Engineer: How does a nanobody grip a surface of helices and loops where greasy side chains lie among polar ones? Burying the first kind pays, while burying the second costs energy unless hydrogen bonds replace the lost water.

The target is a bacterial YbaB/EbfC family DNA-binding protein: MFDKLKKLKQLKQIRDSVGGEKVEVLDQGVKVIINGQMQIQEIKLNSELSTEDQERILKDLINRAMSQIQMKIASKVSGMTGFGM

The starting nanobody is: QVQLQQSGGGLVQAGGSLRLSCAASGRTFITILTGWFRQAPGKEREFVGGIVSVDGRTTYADSVRGRFTISRDDAKATVYLQMNSLKPEDTAVYYCATVVFSSSRGQNVPGLIWGQGTQVTVSS

The two are predicted to dock like this:
Amino acid sequence: MFDKLKKLKQLKQIRDSVGGEKVEVLDQGVKVIINGQMQIQEIKLNSELSTEDQERILKDLINRAMSQIQMKIASKVSGMTGFGM
Amino acid sequence: QVQLQQSGGGLVQAGGSLRLSCAASGRTFITILTGWFRQAPGKEREFVGGIVSVDGRTTYADSVRGRFTISRDDAKATVYLQMNSLKPEDTAVYYCATVVFSSSRGQNVPGLIWGQGTQVTVSS
């Protein structure tokens, strides 16, 4: 059954298409970078902010980075997998 | 491991309606895209419609636009295909497919998972 070979080929295409993707988000000297495997690669804090402000900003940046990387992945993958997007 | 369980389907008269379900289960995962495809006897599998998980944006093949609607219930990790104004030409095996990332040993692994298929038969 060649369905197994199609699945393996599609998995490779997905992995390759997302492998180089990154998103960087920054606010008030706080930075988050997330990659195409949706792993956080970098967090930079700003020690001049209060702990409460750093926590609030970091939470917002992580959520924003997660949304942006997912949109990038969806765009790339839908074009190559026949999802018609 | 992530699995897709399809439900719904069956026999319906032309002009009728059916709702298909595609429920994802398994280890911790994030869904990127879910799509519906169909394959009629003797024909190639064709795209029906899809939904982007992060923003809920949908798209549909021209042949079903205005009659089929994709929706979701995030709490149940389920995507639905509401099929209205069904025609005999809609008779096919319907498949859902989902692009996911699942956690494995601290890494997010991409995958493309297919449901088992469900028969939809529309009688004249």

Analyst: Every structure and binding effect here is computed, not measured. Numbering runs sequentially along each chain, with no antibody scheme. Each trial mutates the binder and is compared with the parent, the best design so far.

Engineer: Take Ile32→Val in CDR1 and Phe101→Arg in CDR3. Both original residues touch target Met38 and Ile73; Ile32 also meets Gln70 and Ala74, and Phe101 meets Gln37. Is this favourable?

Analyst: No, it is predicted to be strongly unfavourable, and no reliable complex emerges. Trimming one side chain and charging the other may spoil a shared hydrophobic patch.

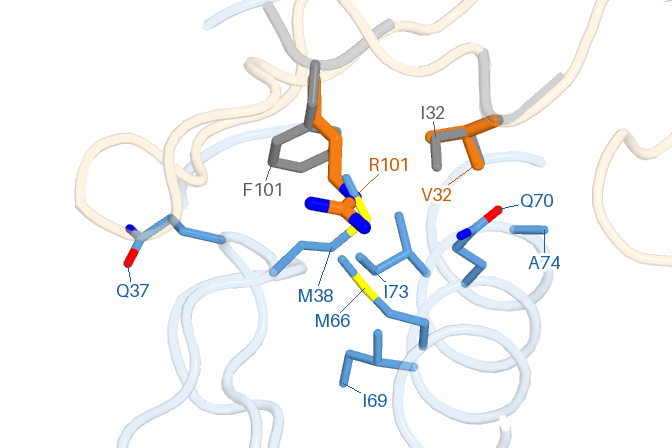
Ile32→Val and Phe101→Arg overlaid on the parent's pose near target Met38, Gln70 and Ile73, with old side chains gray, new ones orange and target residues blue. Each close-up shows one of several predicted models, with close polar atoms joined by dashes; the description keeps to bonds found in a majority of the models.

Engineer: In CDR3, Val99 rests on target Ile14, Val77 and Phe83, and Pro110 on Ile14 and Arg15. Do Val99→Ile and Pro110→Phe make the binder less sticky?

Analyst: Yes, less sticky, by prediction. Ile99 trades target Ile14 for Thr81, and Phe110 adds Val18 and Ile73. But binder residues 32, 33 and 101 each lose a contact, so the added bulk may displace existing packing.

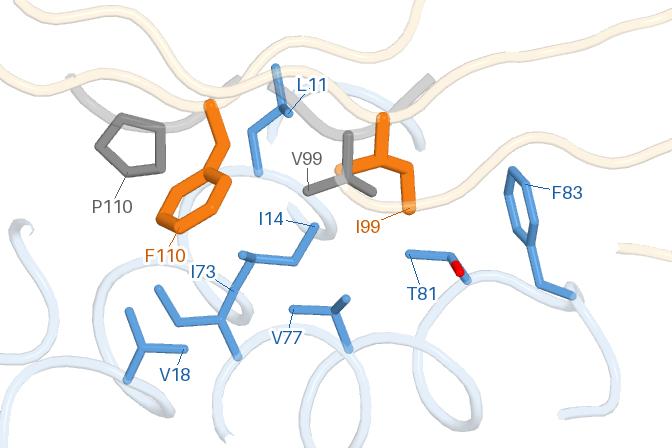
Val99→Ile and Pro110→Phe with target Ile14, Val18, Ile73 and Thr81.

Engineer: Ile30 in CDR1 touches target Met38, while Asp55 in CDR2 has no steady partner. Are Ile30→Val and Asp55→Asn harmful or helpful?

Analyst: Helpful in the prediction, and this becomes the parent. Val30 keeps target Met38, Asn55 grazes Met71, and binder Asn108 loses a hydrogen bond. These contacts don't explain the gain.

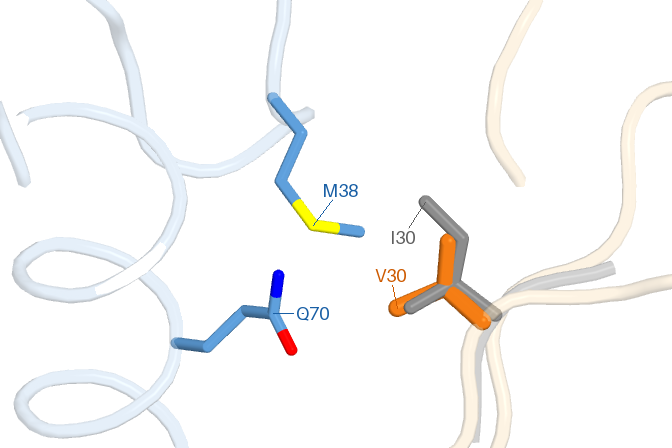
Ile30→Val with target Met38 and Gln70.

Engineer: Val30 sits on target Met38, and CDR2's Val54 on Ser67, Gln70 and Met71. How does Val30→Ile with Val54→Pro rank against the parent?

Analyst: The parent is expected to bind more strongly. Ile30 keeps target Met38, but Pro54 loses Ser67. Proline's constrained backbone may suit this loop poorly, though either mutation could contribute.

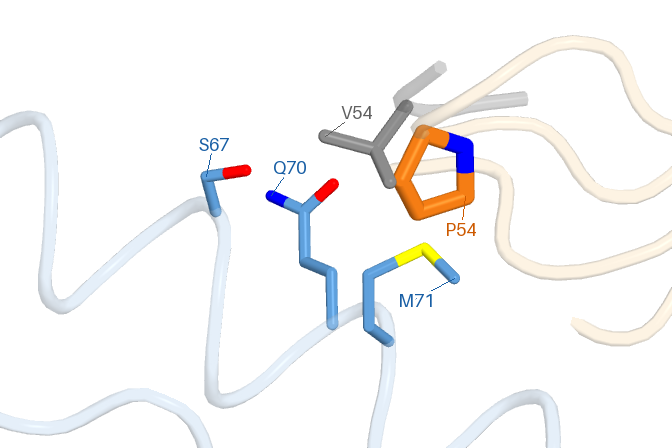
Val54→Pro with target Ser67, Gln70 and Met71.

Engineer: Thr34 in CDR1 just brushes target Phe83, and Ser103 in CDR3 makes no lasting contact. Are Thr34→Ser and Ser103→Arg favourable?

Analyst: Yes, predicted favourable, and both are carried forward. Ser34 still brushes target Phe83, Arg103 grazes Gln39, and binder Ile32 picks up Met38 while Val54 loses Met71. A subtle repositioning may be responsible.

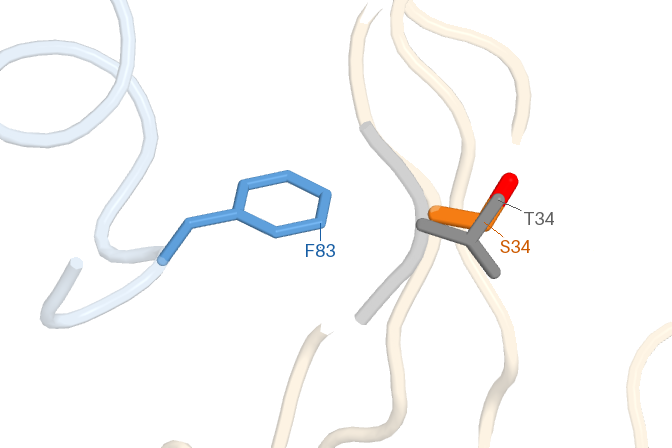
Thr34→Ser with target Phe83.

Engineer: Ser34 and Gly35 both skim target Phe83. Is the binder less sticky with Ser34→Ile and Gly35→Tyr?

Analyst: Yes, much less sticky in the model. The pose shifts: Ile34 has no steady partner, Tyr35 meets target Ala74, and binder Leu33 loses Ser78 and Phe83. There is probably too little room for this much bulk.

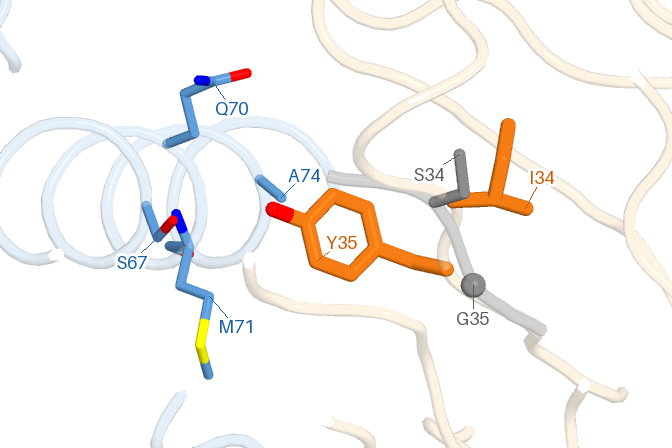
Ser34→Ile and Gly35→Tyr near target Met71 and Ala74, with the parent overlaid on the variant's pose.

Engineer: Ser34 lies beside target Phe83, and Phe101 presses on Met38 and Ile73. Do Ser34→Leu and Phe101→Leu harm or help?

Analyst: Neither; predicted binding is roughly unchanged, so the parent stays. Leu34 grazes target Phe83, and Leu101 holds Met38 without Ile73. Apparently position 101 can manage without a ring, and position 34 can take a larger residue.

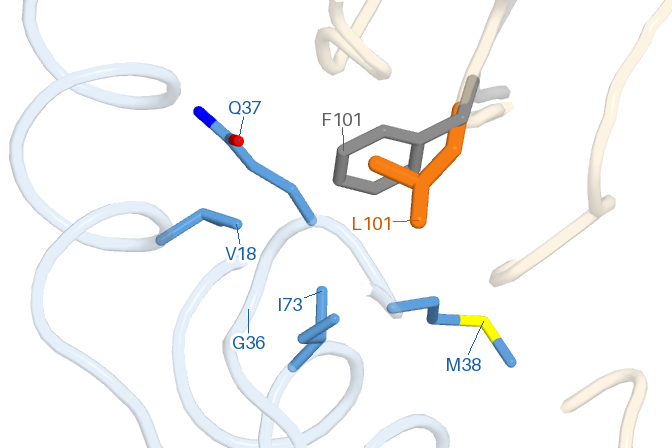
Phe101→Leu with target Met38 and Ile73.

Engineer: In CDR2, Gly50 skims target Met85, and Val52 touches Ala74 and Met85. Which binds more strongly, the parent or Gly50→Ile with Val52→Tyr?

Analyst: The parent, by a wide predicted margin. Ile50 reaches target Phe83 and Tyr52 hydrogen-bonds to Ser78. Yet binder Leu33 loses Ser78, and framework Phe47 loses Phe83 and Gly84. The larger residues seem to crowd out established contacts.

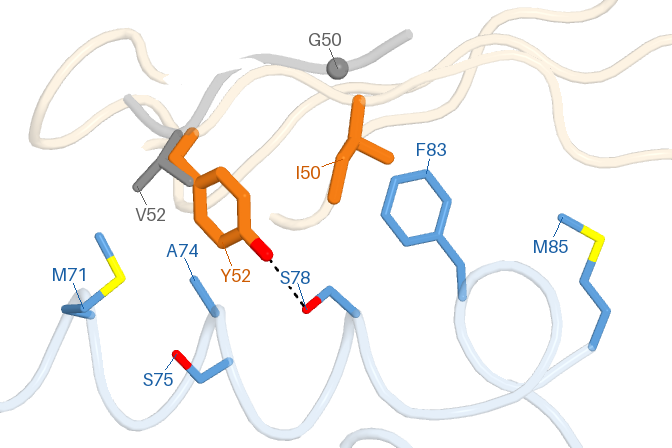
Gly50→Ile and Val52→Tyr with target Ser78, Phe83 and Met85.

Engineer: Val52 touches target Ala74 and Met85, while CDR3's Arg105 has no regular partner. Are Val52→Ile and Arg105→Gly favourable?

Analyst: They are predicted to be neutral and are not kept. Ile52 contacts target Met71 and Met85, and Gly105 has no partner either. One extra carbon seems to fit at 52.

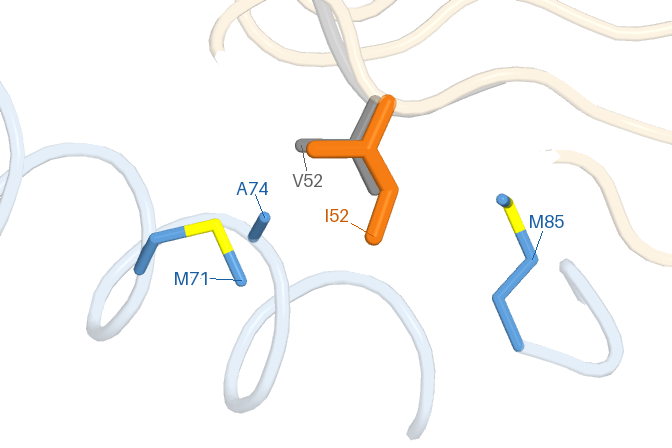
Val52→Ile with target Met71, Ala74 and Met85.

Engineer: Val30 meets target Met38, and CDR3's Leu112 meets Gln10 and Thr81. Do Val30→Ile and Leu112→Gln reduce stickiness?

Analyst: No, the computed stickiness is about equal, and the parent stands. Ile30 keeps target Met38, while Gln112 hydrogen-bonds to Gln10 and the Thr81 backbone. Those bonds may only repay the cost of removing water from the amide.

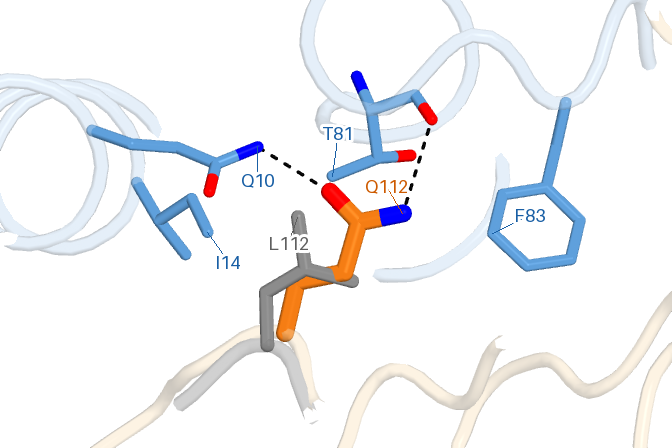
Leu112→Gln with target Gln10 and Thr81.

Engineer: Leu33 in CDR1 covers target Ala74, Ser78 and Phe83, and Val52 touches Ala74 and Met85. Are Leu33→Ala and Val52→Tyr helpful or harmful?

Analyst: Very harmful, by prediction, with no dependable docking. Alanine probably leaves a hydrophobic gap, but Tyr52 has now appeared in two large setbacks, so the blame can't be divided.

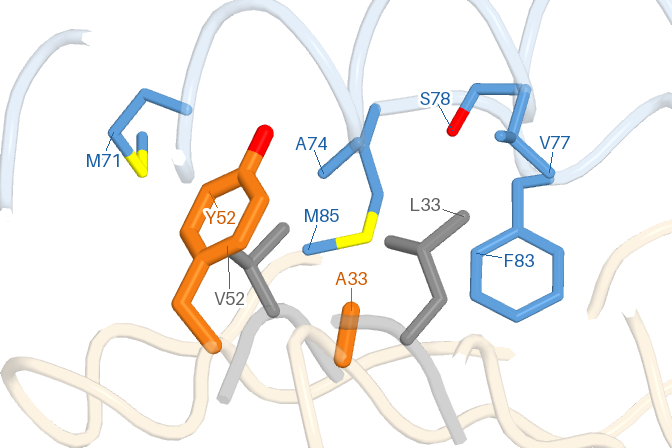
Leu33→Ala and Val52→Tyr with target Ala74, Ser78, Phe83 and Met85.

Engineer: Ser53 in CDR2 has no steady contact, and Pro110 lies against target Ile14 and Arg15. Where does Ser53→Gly with Pro110→Leu rank?

Analyst: The variant is predicted to bind more strongly and becomes the parent. Leu110 packs against target Val18, and its backbone hydrogen-bonds to Arg15. Unlike proline, leucine has a backbone NH and a projecting side chain, which may help. Gly53 has no partner but could alter its loop's shape.

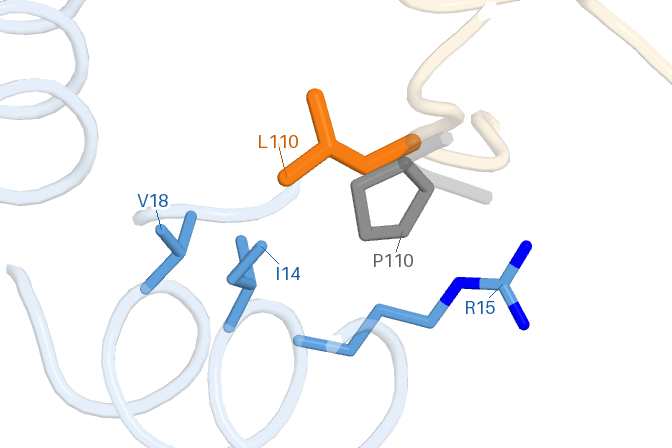
Pro110→Leu with target Ile14, Arg15 and Val18.

Engineer: Phe29 in CDR1 grazes target Met38, and Phe101 contacts Gln37, Met38 and Ile73. Are Phe29→Leu and Phe101→Ser favourable?

Analyst: No, the prediction is sharply unfavourable. Leu29 loses touch, and Ser101 only skims target Met38. Since leucine was tolerated at 101, serine is plausibly too small and polar to cover this patch.

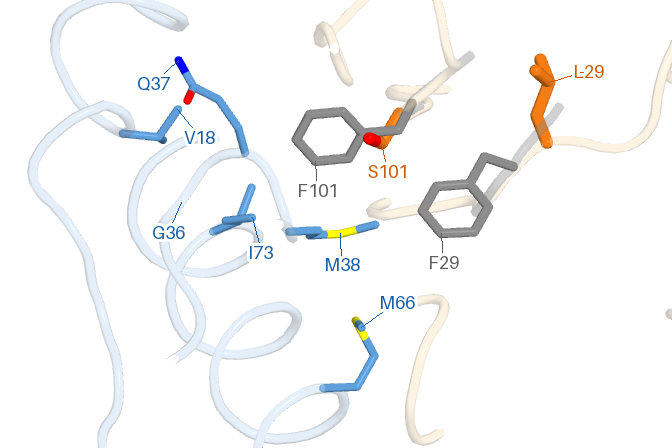
Phe29→Leu and Phe101→Ser with target Gln37, Met38 and Ile73.

Engineer: Ile32 sits on target Gln70, Ile73 and Ala74, and Val99 on Val77 and Phe83. Is the binder less sticky with Ile32→Arg and Val99→Leu?

Analyst: Yes, far less sticky as modelled, with no trustworthy pose. Burying a charge against the helix is a likely cost, although leucine's different branching may also matter.

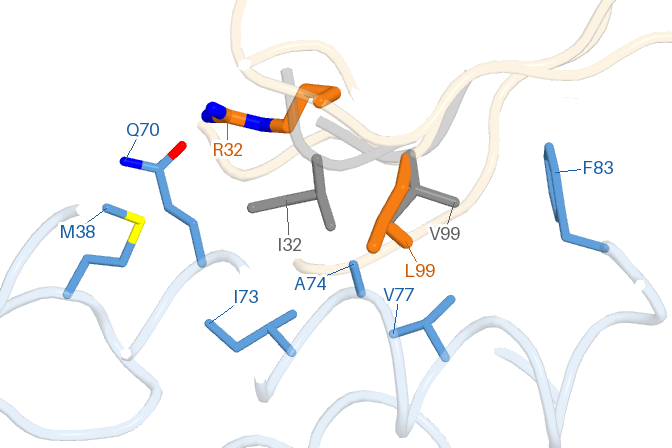
Ile32→Arg and Val99→Leu overlaid on the parent's pose near target Ile73, Val77 and Phe83.

Engineer: Beside Ile32 on that helix, Leu33 spans target Ala74, Val77, Ser78, Phe83 and Met85. Do Ile32→Val and Leu33→Lys help or harm?

Analyst: They are expected to do great harm, and the model finds no convincing arrangement. Lysine would bring charge into a mostly nonpolar site, and valine may underfill the neighbouring one.

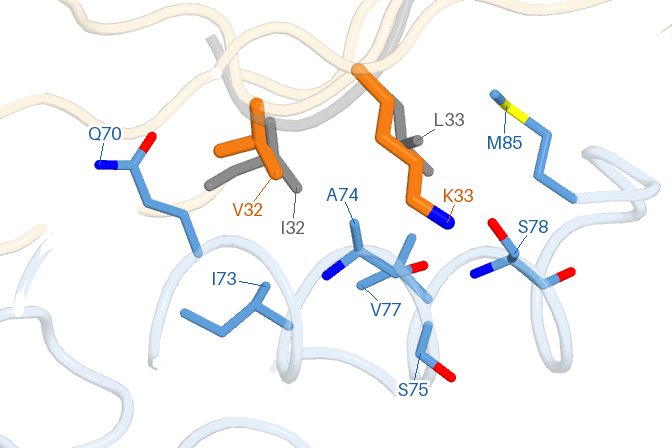
Ile32→Val and Leu33→Lys overlaid on the parent's pose near target Ile73, Ala74 and Val77.

Engineer: In CDR3, Gln107 has no stable partner and Gly111 brushes target Leu11. How does Gln107→Glu with Gly111→Tyr compare with the parent?

Analyst: The parent has the stronger predicted binding. Glu107 finds no partner, and Tyr111 lies against target Leu11 and Gln13. Binder Leu110 swaps its hydrogen bond with target Arg15 for one with the Ile14 backbone, suggesting that the ring forces a less suitable fit.

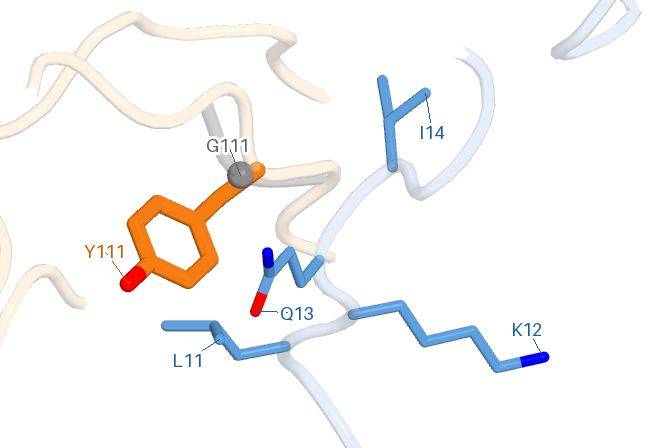
Gln107→Glu is paired with Gly111→Tyr, the latter shown near target Leu11, Gln13 and Ile14 with the parent overlaid on the variant's pose.

Engineer: Leu33 reaches from target Ala74 and Val77 to Phe83 and Met85, and CDR2's Ile51 grazes Met85. Are Leu33→Gln and Ile51→Trp favourable?

Analyst: No, heavily unfavourable by prediction, and the placement is uncertain. Glutamine is near leucine's size, so polarity may be the trouble, but tryptophan could also distort the binder.

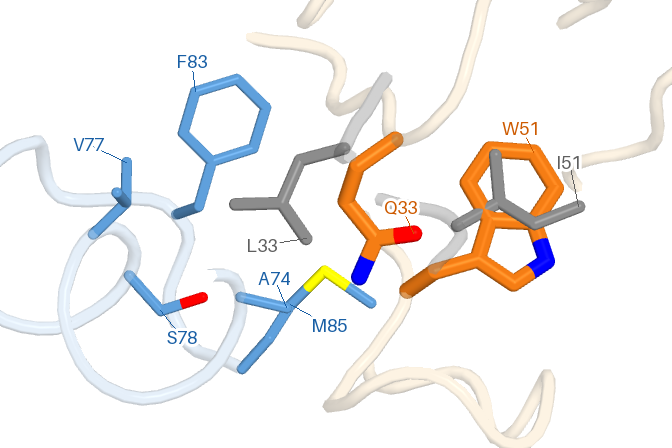
Leu33→Gln and Ile51→Trp overlaid on the parent's pose near target Val77, Phe83 and Met85.

Engineer: Asn55 skims target Met71, and Val99 contacts Val77 and Phe83. Do Asn55→Asp and Val99→Ile cost any stickiness?

Analyst: No, the two look about equally sticky in the prediction, so the parent remains. Asp55 still skims target Met71, and Ile99 adds Thr81. This tolerance hints that Phe110 was the costlier partner in the earlier pairing with Ile99.

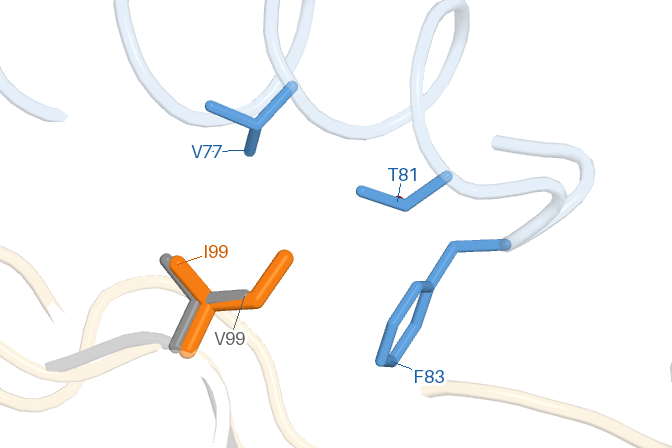
Val99→Ile with target Val77, Thr81 and Phe83.

Engineer: Ser34 brushes target Phe83, while Leu110 hydrogen-bonds to Arg15 and touches Val18. Are Ser34→Thr and Leu110→Pro harmful or helpful?

Analyst: Harmful, according to the model. Thr34 still brushes target Phe83. Pro110 rests on Ile14 and Arg15, giving up the hydrogen bond and Val18. That supports a benefit from Leu110 without isolating it.

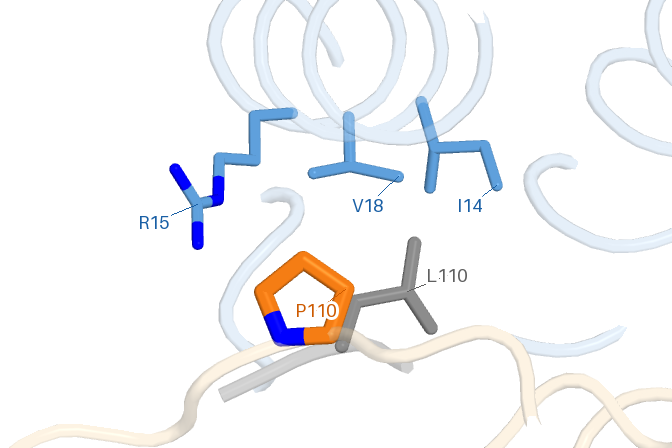
Leu110→Pro with target Ile14, Arg15 and Val18.

Engineer: Which design is best overall, and what does this target want?

Analyst: The best carries Ile30→Val, Thr34→Ser, Ser53→Gly, Asp55→Asn, Ser103→Arg and Pro110→Leu. Its predicted binding is far better than the starting nanobody's, and its interface is modelled with confidence.

Its sequence is: QVQLQQSGGGLVQAGGSLRLSCAASGRTFVTILSGWFRQAPGKEREFVGGIVGVNGRTTYADSVRGRFTISRDDAKATVYLQMNSLKPEDTAVYYCATVVFSRSRGQNVLGLIWGQGTQVTVSS

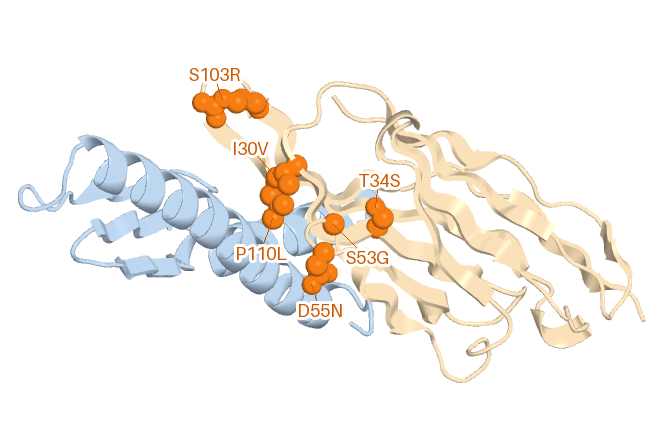
The final complex, with the target pale blue, the binder pale orange and side chains that differ from the start as orange spheres.

Analyst: The predictions favour a closely fitted hydrophobic centre. Binder Ile32 and Leu33 cover the target helix from Gln70 to Ser78, position 101 suits phenylalanine or leucine against target Met38, and position 99 suits valine or isoleucine against Val77 and Phe83. Binder Phe37, Phe47, Val52 and Thr59 hold the target's tail from Gly82 to Met85.

At the edges, they favour binder Val54 near target Ser67, Asn108 hydrogen-bonded to the backbone of Gln37 and Met38, and Leu110 against Arg15 and Val18.

Because mutations came in pairs, single-position lessons remain inferences. Still, the predictions argue against shrinking or charging positions 32 and 33, putting polar residues at 33 or 101, or crowding 35, 50, 52, 110 and 111 with bulky side chains. A new contact seems worth little if it displaces the packing already there.